Our target is a DUF4258 domain-containing protein from Lentzea, or possibly one domain of it.

The target sequence: MDHLHRIEYRRRKPSGALDLELVEEVVDHGWYIRKGEEWRRHYTLECAHDFLSRTETKAGTFAVSVWRDGVRVCTVAMEWSPTKG

The starting nanobody, numbered sequentially along its chain: EVQLQESGGGLVQAGGSLRLSCAASGSIAGYNYLGWYRQAPGKQREVVAVISRLGFIDYVDSVKGRFTISRDNAKNTVYLQMNSLKPEDTAVYYCNVSIIRNRDDDEWGKGTLVTVSS

This is the structural model for those sequences.
């Protein structure tokens, strides 16, 4: 059974405030829940790197949240840079 | 579309080692997950090991500490080092590459048989 993920990307300002900058919706075909909790964090980072690269998002610090079927299930902090690959 | 070819399977005694290779016909850099799966007689295909594009690795519990997945992007090749083999590891082993957002772009090899005798 496929699950809908809403992924919210919030940029951290120097003040510490989080601004919602990007949202995507993707269908999860079983990759999110595959291996347990640490794998779910890794899935979120994989999604973020693909999306932020494709959207040509400028470097910054993000809080990335995954909402699975309307329930928030994961938030990870990451640093994004287009040149880090 | 990438074509995958497994090699390195065969017959081995329990406690022995094998190294499986999966050669891709083109770049694997665009796939989010590279993996090894296996199917034993009368069982469903199961994940054995997965390595992500970002370098995250996971194993099924029954092979942790014995199997190691690795990749060589320059050679477009994925490896599975299998140590301390047990009869229950007997299966056809399949290589897979996949993309998070599109299930239909998954590619599978034809498989290589591993038989572990007691």

Nothing here has been assayed; every structure and every effect on binding is a model's prediction.

## Design 1: I99Y

With I99Y, the binder's predicted association with the target improves. The contacts don't tell us why: neither side chain at this CDR3 position holds on to the target, and binder R103 even loses its salt bridge to target D2. This becomes the current lead.

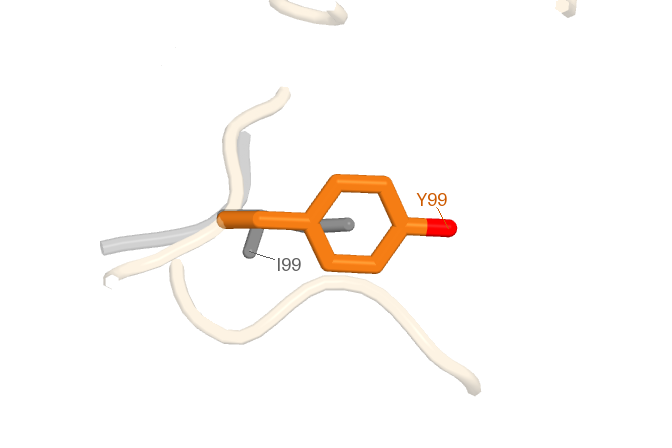
I99Y has no target residue near enough to draw; in these close-ups, old side chains are gray, new ones orange and target residues blue. Throughout, dashed lines are the polar contacts of just the one model drawn; the text follows the consensus of the predictions, so the two can differ.

## Design 2: Y33G, S52F, R53Y, D58E

We classify the Y33G, S52F, R53Y, D58E mutant as sharply reducing predicted affinity. In CDR1, glycine only grazes target W31, where tyrosine lay against W31, Y32 and E46. In CDR2, F52 trades serine's hydrogen bond to target E46 for contact with W31 and W39, Y53 meets target H49, and E58 pairs with target R34. The binder repositions, and we can't single out a culprit.

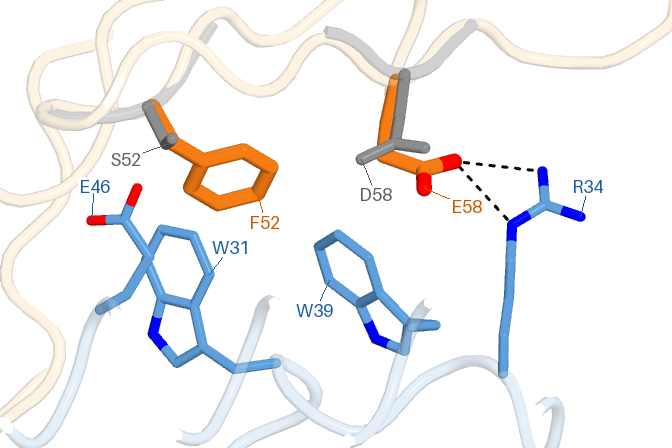
D58E and S52F near target W31, R34, W39 and E46, with the old binder laid onto the new pose.

## Design 3: R101H

R101H raises a flag for a possible loss of predicted affinity. This CDR3 arginine forms salt bridges with target E24 and D50 and hydrogen-bonds to the backbone of C47. Histidine, shorter and mostly uncharged, keeps only a contact with target V26, which probably explains the drop.

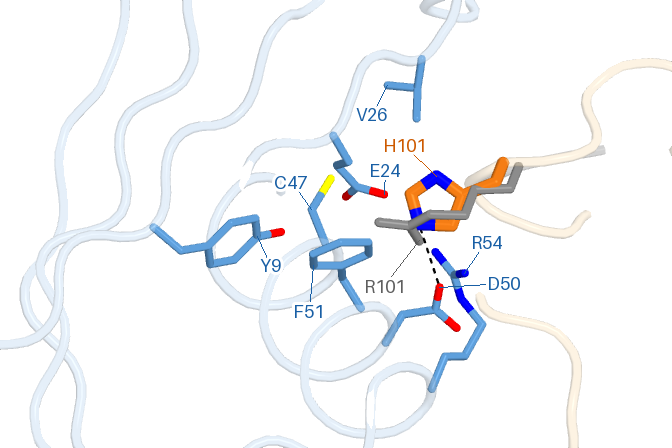
R101H with target residues including E24, V26, C47 and D50.

## Design 4: Y33D, S52F

The Y33D, S52F variant is predicted to perform far worse than the current lead. Aspartate abandons tyrosine's contacts with target W31, Y32 and E46. F52 reaches target W39 and H42 but cannot hydrogen-bond to E46. Losing the ring at 33 may be the problem, though S52F accompanies it again.

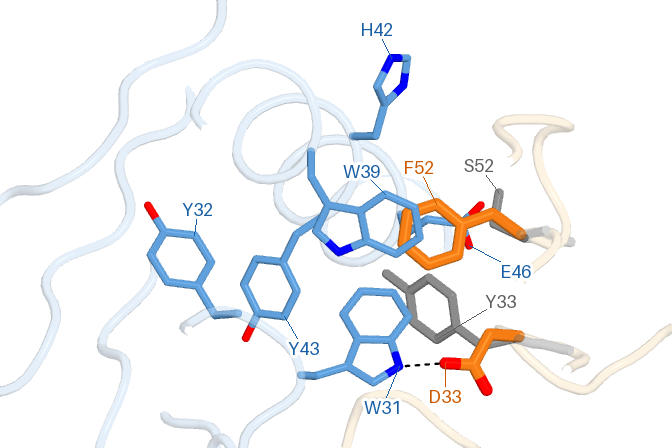
S52F and Y33D among target W31, Y32, W39, H42, Y43 and E46.

## Design 5: Y33F, S52L, F56Y, R101H

Next come Y33F, S52L, F56Y and R101H, and the computed verdict is a gain. The binder settles differently. F33 lies among target W31, W39 and Y43; L52 gives up serine's hydrogen bond and rests on target W39, H42 and E46; Y56 exchanges target L45 for E38 and W39. H101 loses arginine's salt bridges but makes a backbone hydrogen bond with target H29.

Better nonpolar contact with the target's aromatic residues plausibly outweighs the lost polar bonds. Notice that R101H, harmful alone, travels with a successful set. All four mutations enter the current lead.

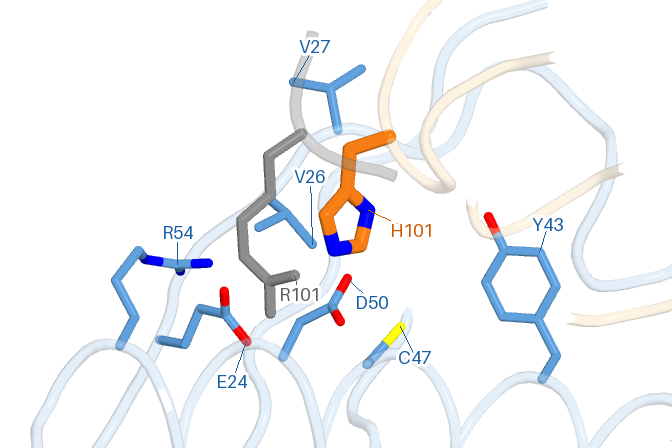
R101H with target residues including E24, V26, C47 and D50.

## Design 6: F33Y, L52S

Once F33Y and L52S are made, the modelled interaction is severely undermined. These restore the starting residues. Serine regains its hydrogen bond to target E46 but leaves W39 and H42, tyrosine loses target Y43, and binder framework residues Y37 and V47 let go of target W31. So at least one of the two positions matters to the previous gain.

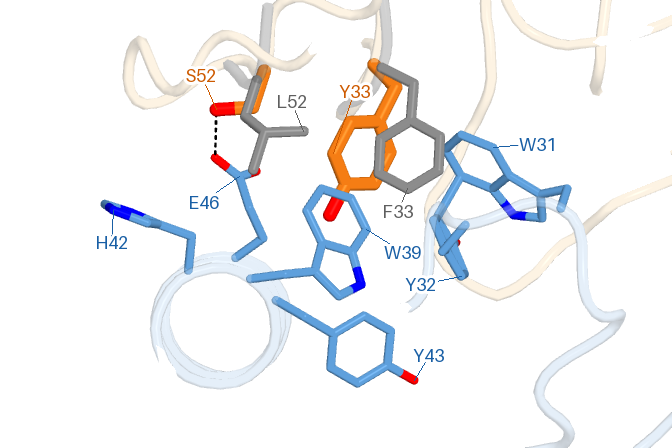
F33Y and L52S near target W31, W39, H42, Y43 and E46.

## Design 7: R53G, S98R

With R53G and S98R, predicted association improves. Glycine drops arginine's salt bridge to target D50 but keeps the backbone hydrogen bond to E46. In CDR3, R98 just brushes target W31, while binder D104 gains contact with that ring. Glycine may let CDR2 sit more comfortably against the target helix, but we can't divide the credit. Both mutations join the current lead.

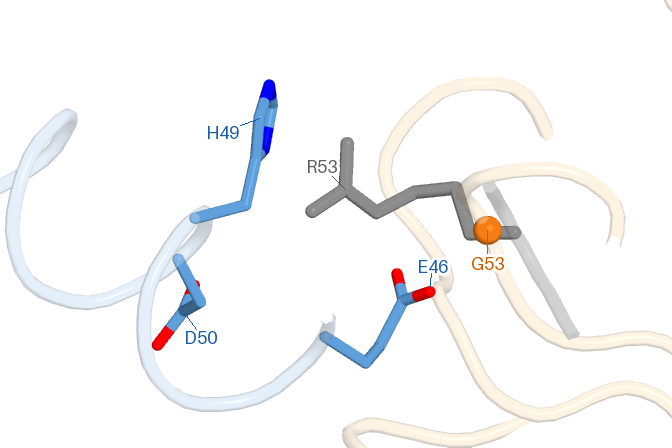
R53G beside target E46, H49 and D50.

## Design 8: F33Y

F33Y, now by itself, classifies as strongly affinity-reducing in the prediction. Either ring touches target W31, but binder V47 loses W31, and binder D58 and Y59 lose target K35. The extra hydroxyl seems to fit poorly in this aromatic neighborhood, disturbing contacts farther along the interface.

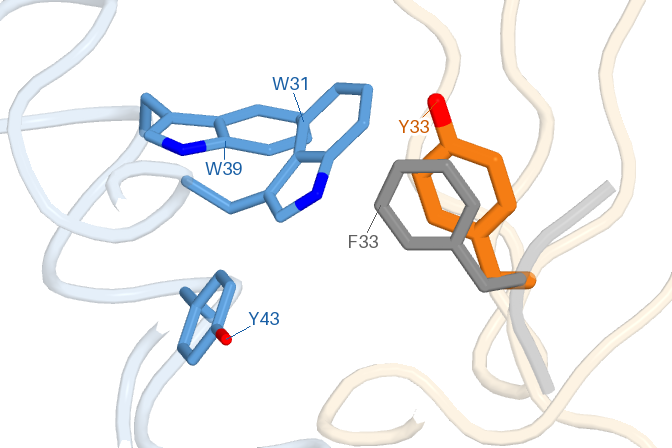
F33Y with target W31, W39 and Y43.

## Design 9: L52W, G53D, Y56W, R98W

For L52W, G53D, Y56W and R98W, the flag is a large predicted affinity loss. The binder moves: W52 and W56 both touch target H42 but lose W39, and W98 finds no lasting partner. D53 brings a negative charge close to target E46. Crowding and repulsion could both contribute.

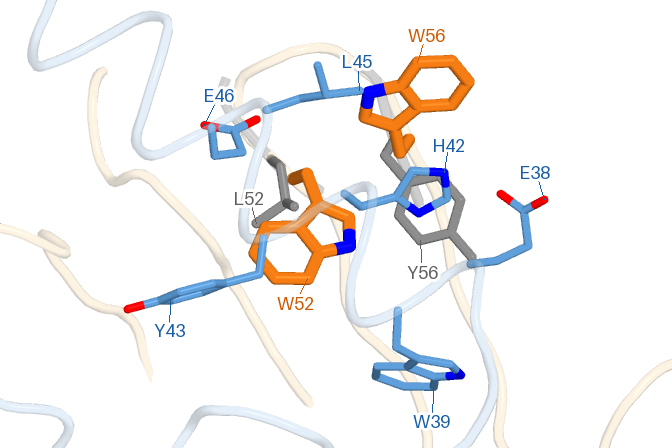
L52W and Y56W near target E38, W39, H42, Y43 and E46.

## Design 10: Y56F

The Y56F variant is expected to perform on par with the current lead. Phenylalanine covers the same target residues, E38, W39 and H42, suggesting that the ring does the work and the hydroxyl is optional. We keep Y56.

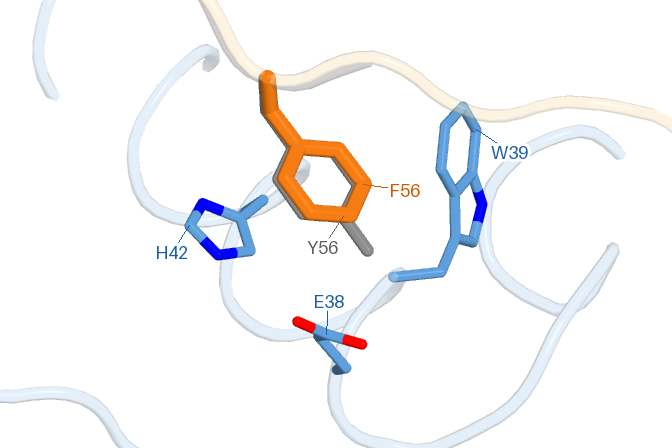
Y56F against target E38, W39 and H42.

## Design 11: I100H

For I100H, the computed verdict is a heavy loss. This CDR3 isoleucine nestles against target Y43, E46 and C47, with a backbone hydrogen bond to Y43. Histidine instead hydrogen-bonds to target E24 and leaves Y43 and E46 as the binder shifts. A new polar bond apparently cannot replace that nonpolar fit.

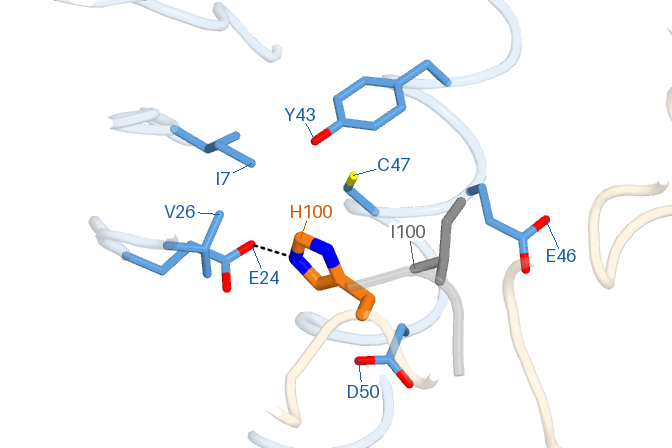
I100H with target residues including E24, V26, Y43, E46 and C47.

## Design 12: L52I

Once L52I is made, the predicted interaction is badly undermined. Leucine rests against target W39 and E46; with isoleucine, the model cannot place the binder reliably. The two are isomers, so shape is the likely issue: isoleucine branches closer to the backbone.

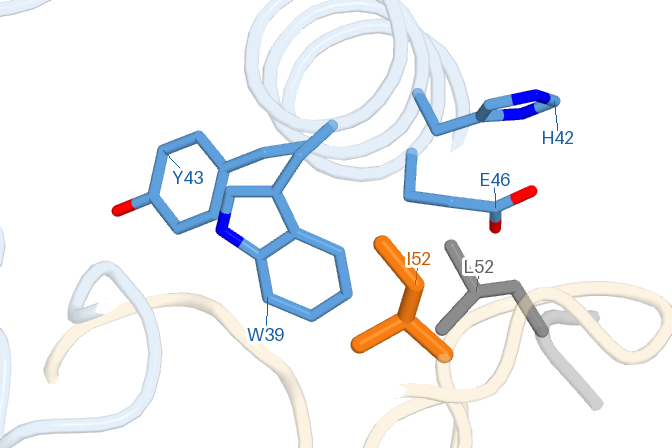
L52I near target W39, H42, Y43 and E46.

## Design 13: N32Y, Y56R

With N32Y and Y56R, predicted association deteriorates steeply, and no dependable binding arrangement emerges. In the current lead, N32 in CDR1 touches target E46, and Y56 covers target E38, W39 and H42. Added bulk at 32 or the missing ring at 56 could be responsible.

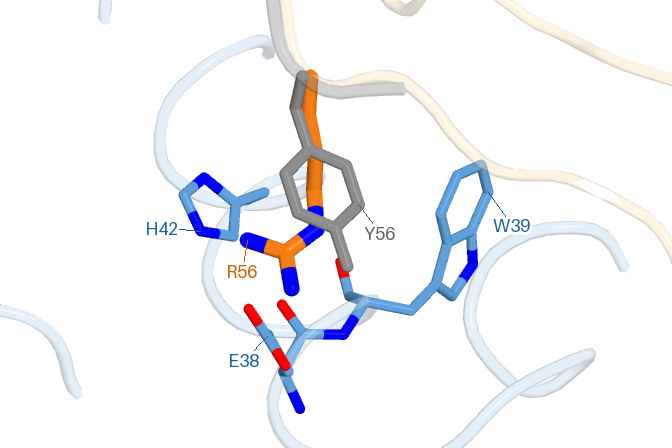
Y56R laid onto the earlier design's pose, beside target E38, W39 and H42.

## Design 14: F33Y, R103S

The F33Y, R103S mutant falls in the affinity-reducing class, by prediction. Y33 moves from target W31 to I33 and W39, and binder V47 again loses W31. S103 still touches target H29 but lacks arginine's salt bridge to D2. The drop is milder than with F33Y alone, which the contacts don't explain.

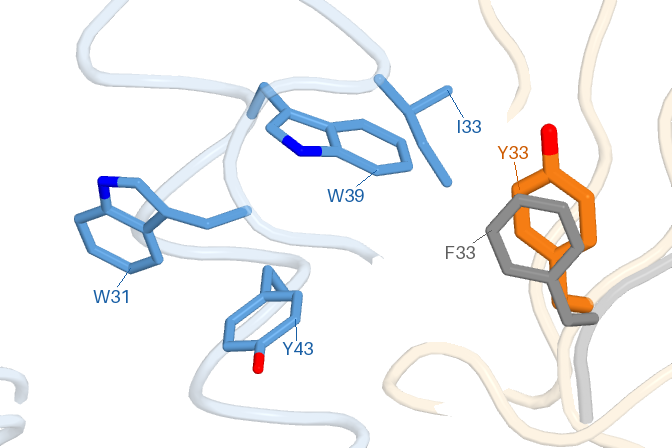
F33Y with target W31, I33, W39 and Y43.

## Design 15: G53Q, R98K, Y99F, R103N

G53Q, R98K, Y99F and R103N earn a flag for a major loss of predicted affinity. Q53 keeps the backbone bond to target E46. In CDR3, K98 meets target H29, F99 skims it, and N103 exchanges target D2 and H29 for V27. Binder V47 and D58 also release target W31 and K35. No one mutation can take the blame.

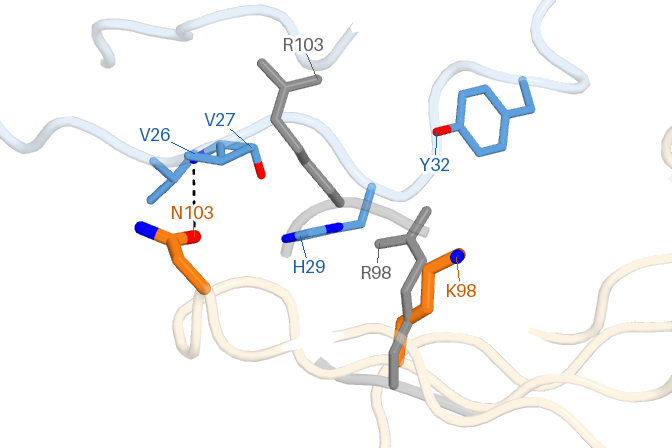
R103N and R98K near target V26, V27, H29 and Y32, with the old binder laid onto the new pose.

## Design 16: Y56R, I100Y

The Y56R, I100Y variant is predicted to do much worse than the current lead, and its placement is too uncertain to read contacts from. Arginine removes the ring facing target W39 and H42, while tyrosine may be too large for isoleucine's spot by target Y43 and C47. Either could be at fault.

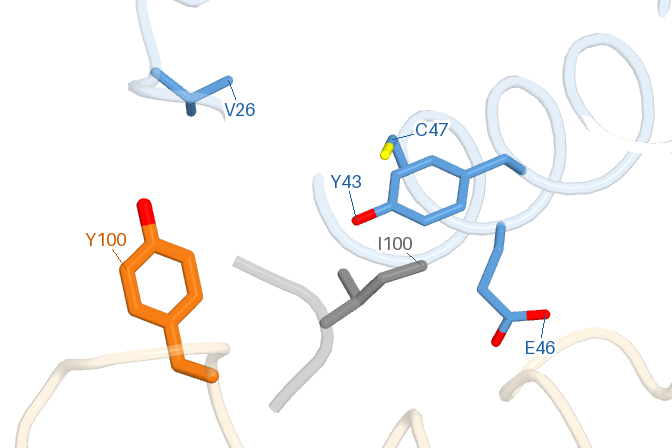
I100Y laid onto the earlier design's pose, near target V26, Y43, E46 and C47.

## Design 17: N32Q, G53H, R103T, D104E

For N32Q, G53H, R103T and D104E, the model's verdict is a large loss. Q32 gains a hydrogen bond to target D50, and H53 retains the backbone bond to E46. But T103 gives up the salt bridge to target D2, and both E104 and binder V47 lose target W31. Those losses, or a side chain at 53, may outweigh the new bond.

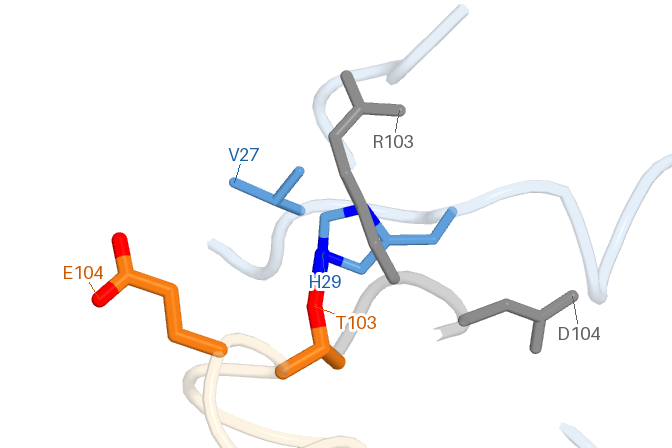
R103T and D104E near target V27 and H29, with the old binder laid onto the new pose.

## Design 18: G53F

Once G53F is made, the computed interaction is greatly weakened. Phenylalanine keeps the backbone bond to target E46 and adds contact with H49, yet binder N32 loses E46, and binder D58 and Y59 lose target K35. With the mutation isolated, we can infer that bulk here, or the loss of glycine's flexibility, unsettles the surrounding interface.

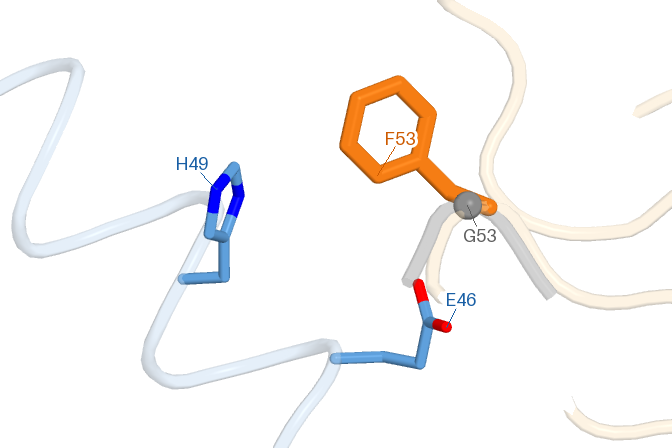
G53F beside target E46 and H49.

## Design 19: F33L, G53I

With F33L and G53I, predicted association deteriorates sharply. L33 still touches target W31 and I53 keeps the backbone bond to E46, but binder R103 and D104 lose target D2 and W31. The result fits a preference for glycine at 53, though losing the ring at 33 may also count.

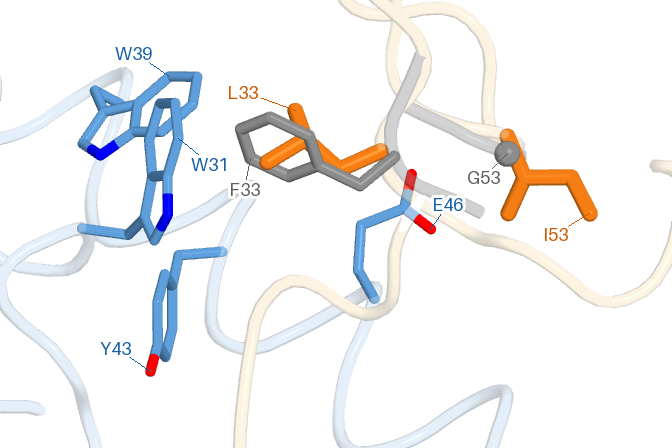
F33L and G53I with target W31, W39, Y43 and E46.

## What this target wants

The best overall is design 7, carrying Y33F, S52L, R53G, F56Y, S98R, I99Y and R101H. It is predicted to bind far better than the starting nanobody, with a confidently modelled interface.

Its sequence: EVQLQESGGGLVQAGGSLRLSCAASGSIAGYNFLGWYRQAPGKQREVVAVILGLGYIDYVDSVKGRFTISRDNAKNTVYLQMNSLKPEDTAVYYCNVRYIHNRDDDEWGKGTLVTVSS

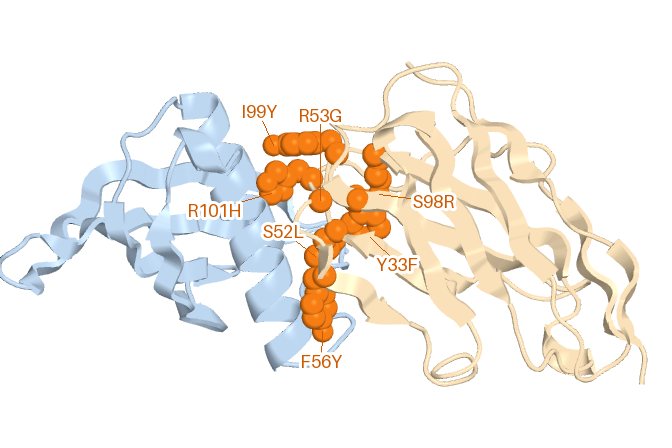
The final complex, with the target pale blue, the binder pale orange and side chains that differ from the start as orange spheres.

The predictions favor a closely fitted, largely nonpolar surface over target W31 and the helical stretch from E38 to H49. On the binder, that means phenylalanine at 33 against target W31, with framework Y37 and V47 in support; leucine at 52 against target W39 and E46; tyrosine or phenylalanine at 56 over target E38, W39 and H42; and isoleucine at 100 by target Y43 and C47. They favor glycine at 53, whose backbone, like that of binder L54, hydrogen-bonds to target E46.

Around the edge, binder D58 pairs with target K35, R103 pairs with target D2, and H101 touches target V26 and H29. The first two are never tested alone, and histidine is unfavorable as a lone change in the earlier setting.

The predictions argue against a hydroxyl at 33 in this arrangement, isoleucine at 52, bulk at 53 and histidine at 100. Arginine at 56 is suspect too, though it only appears with other mutations. Above all, they favor preserving the fit of the whole interface, since a new contact at the mutated residue often comes with losses elsewhere.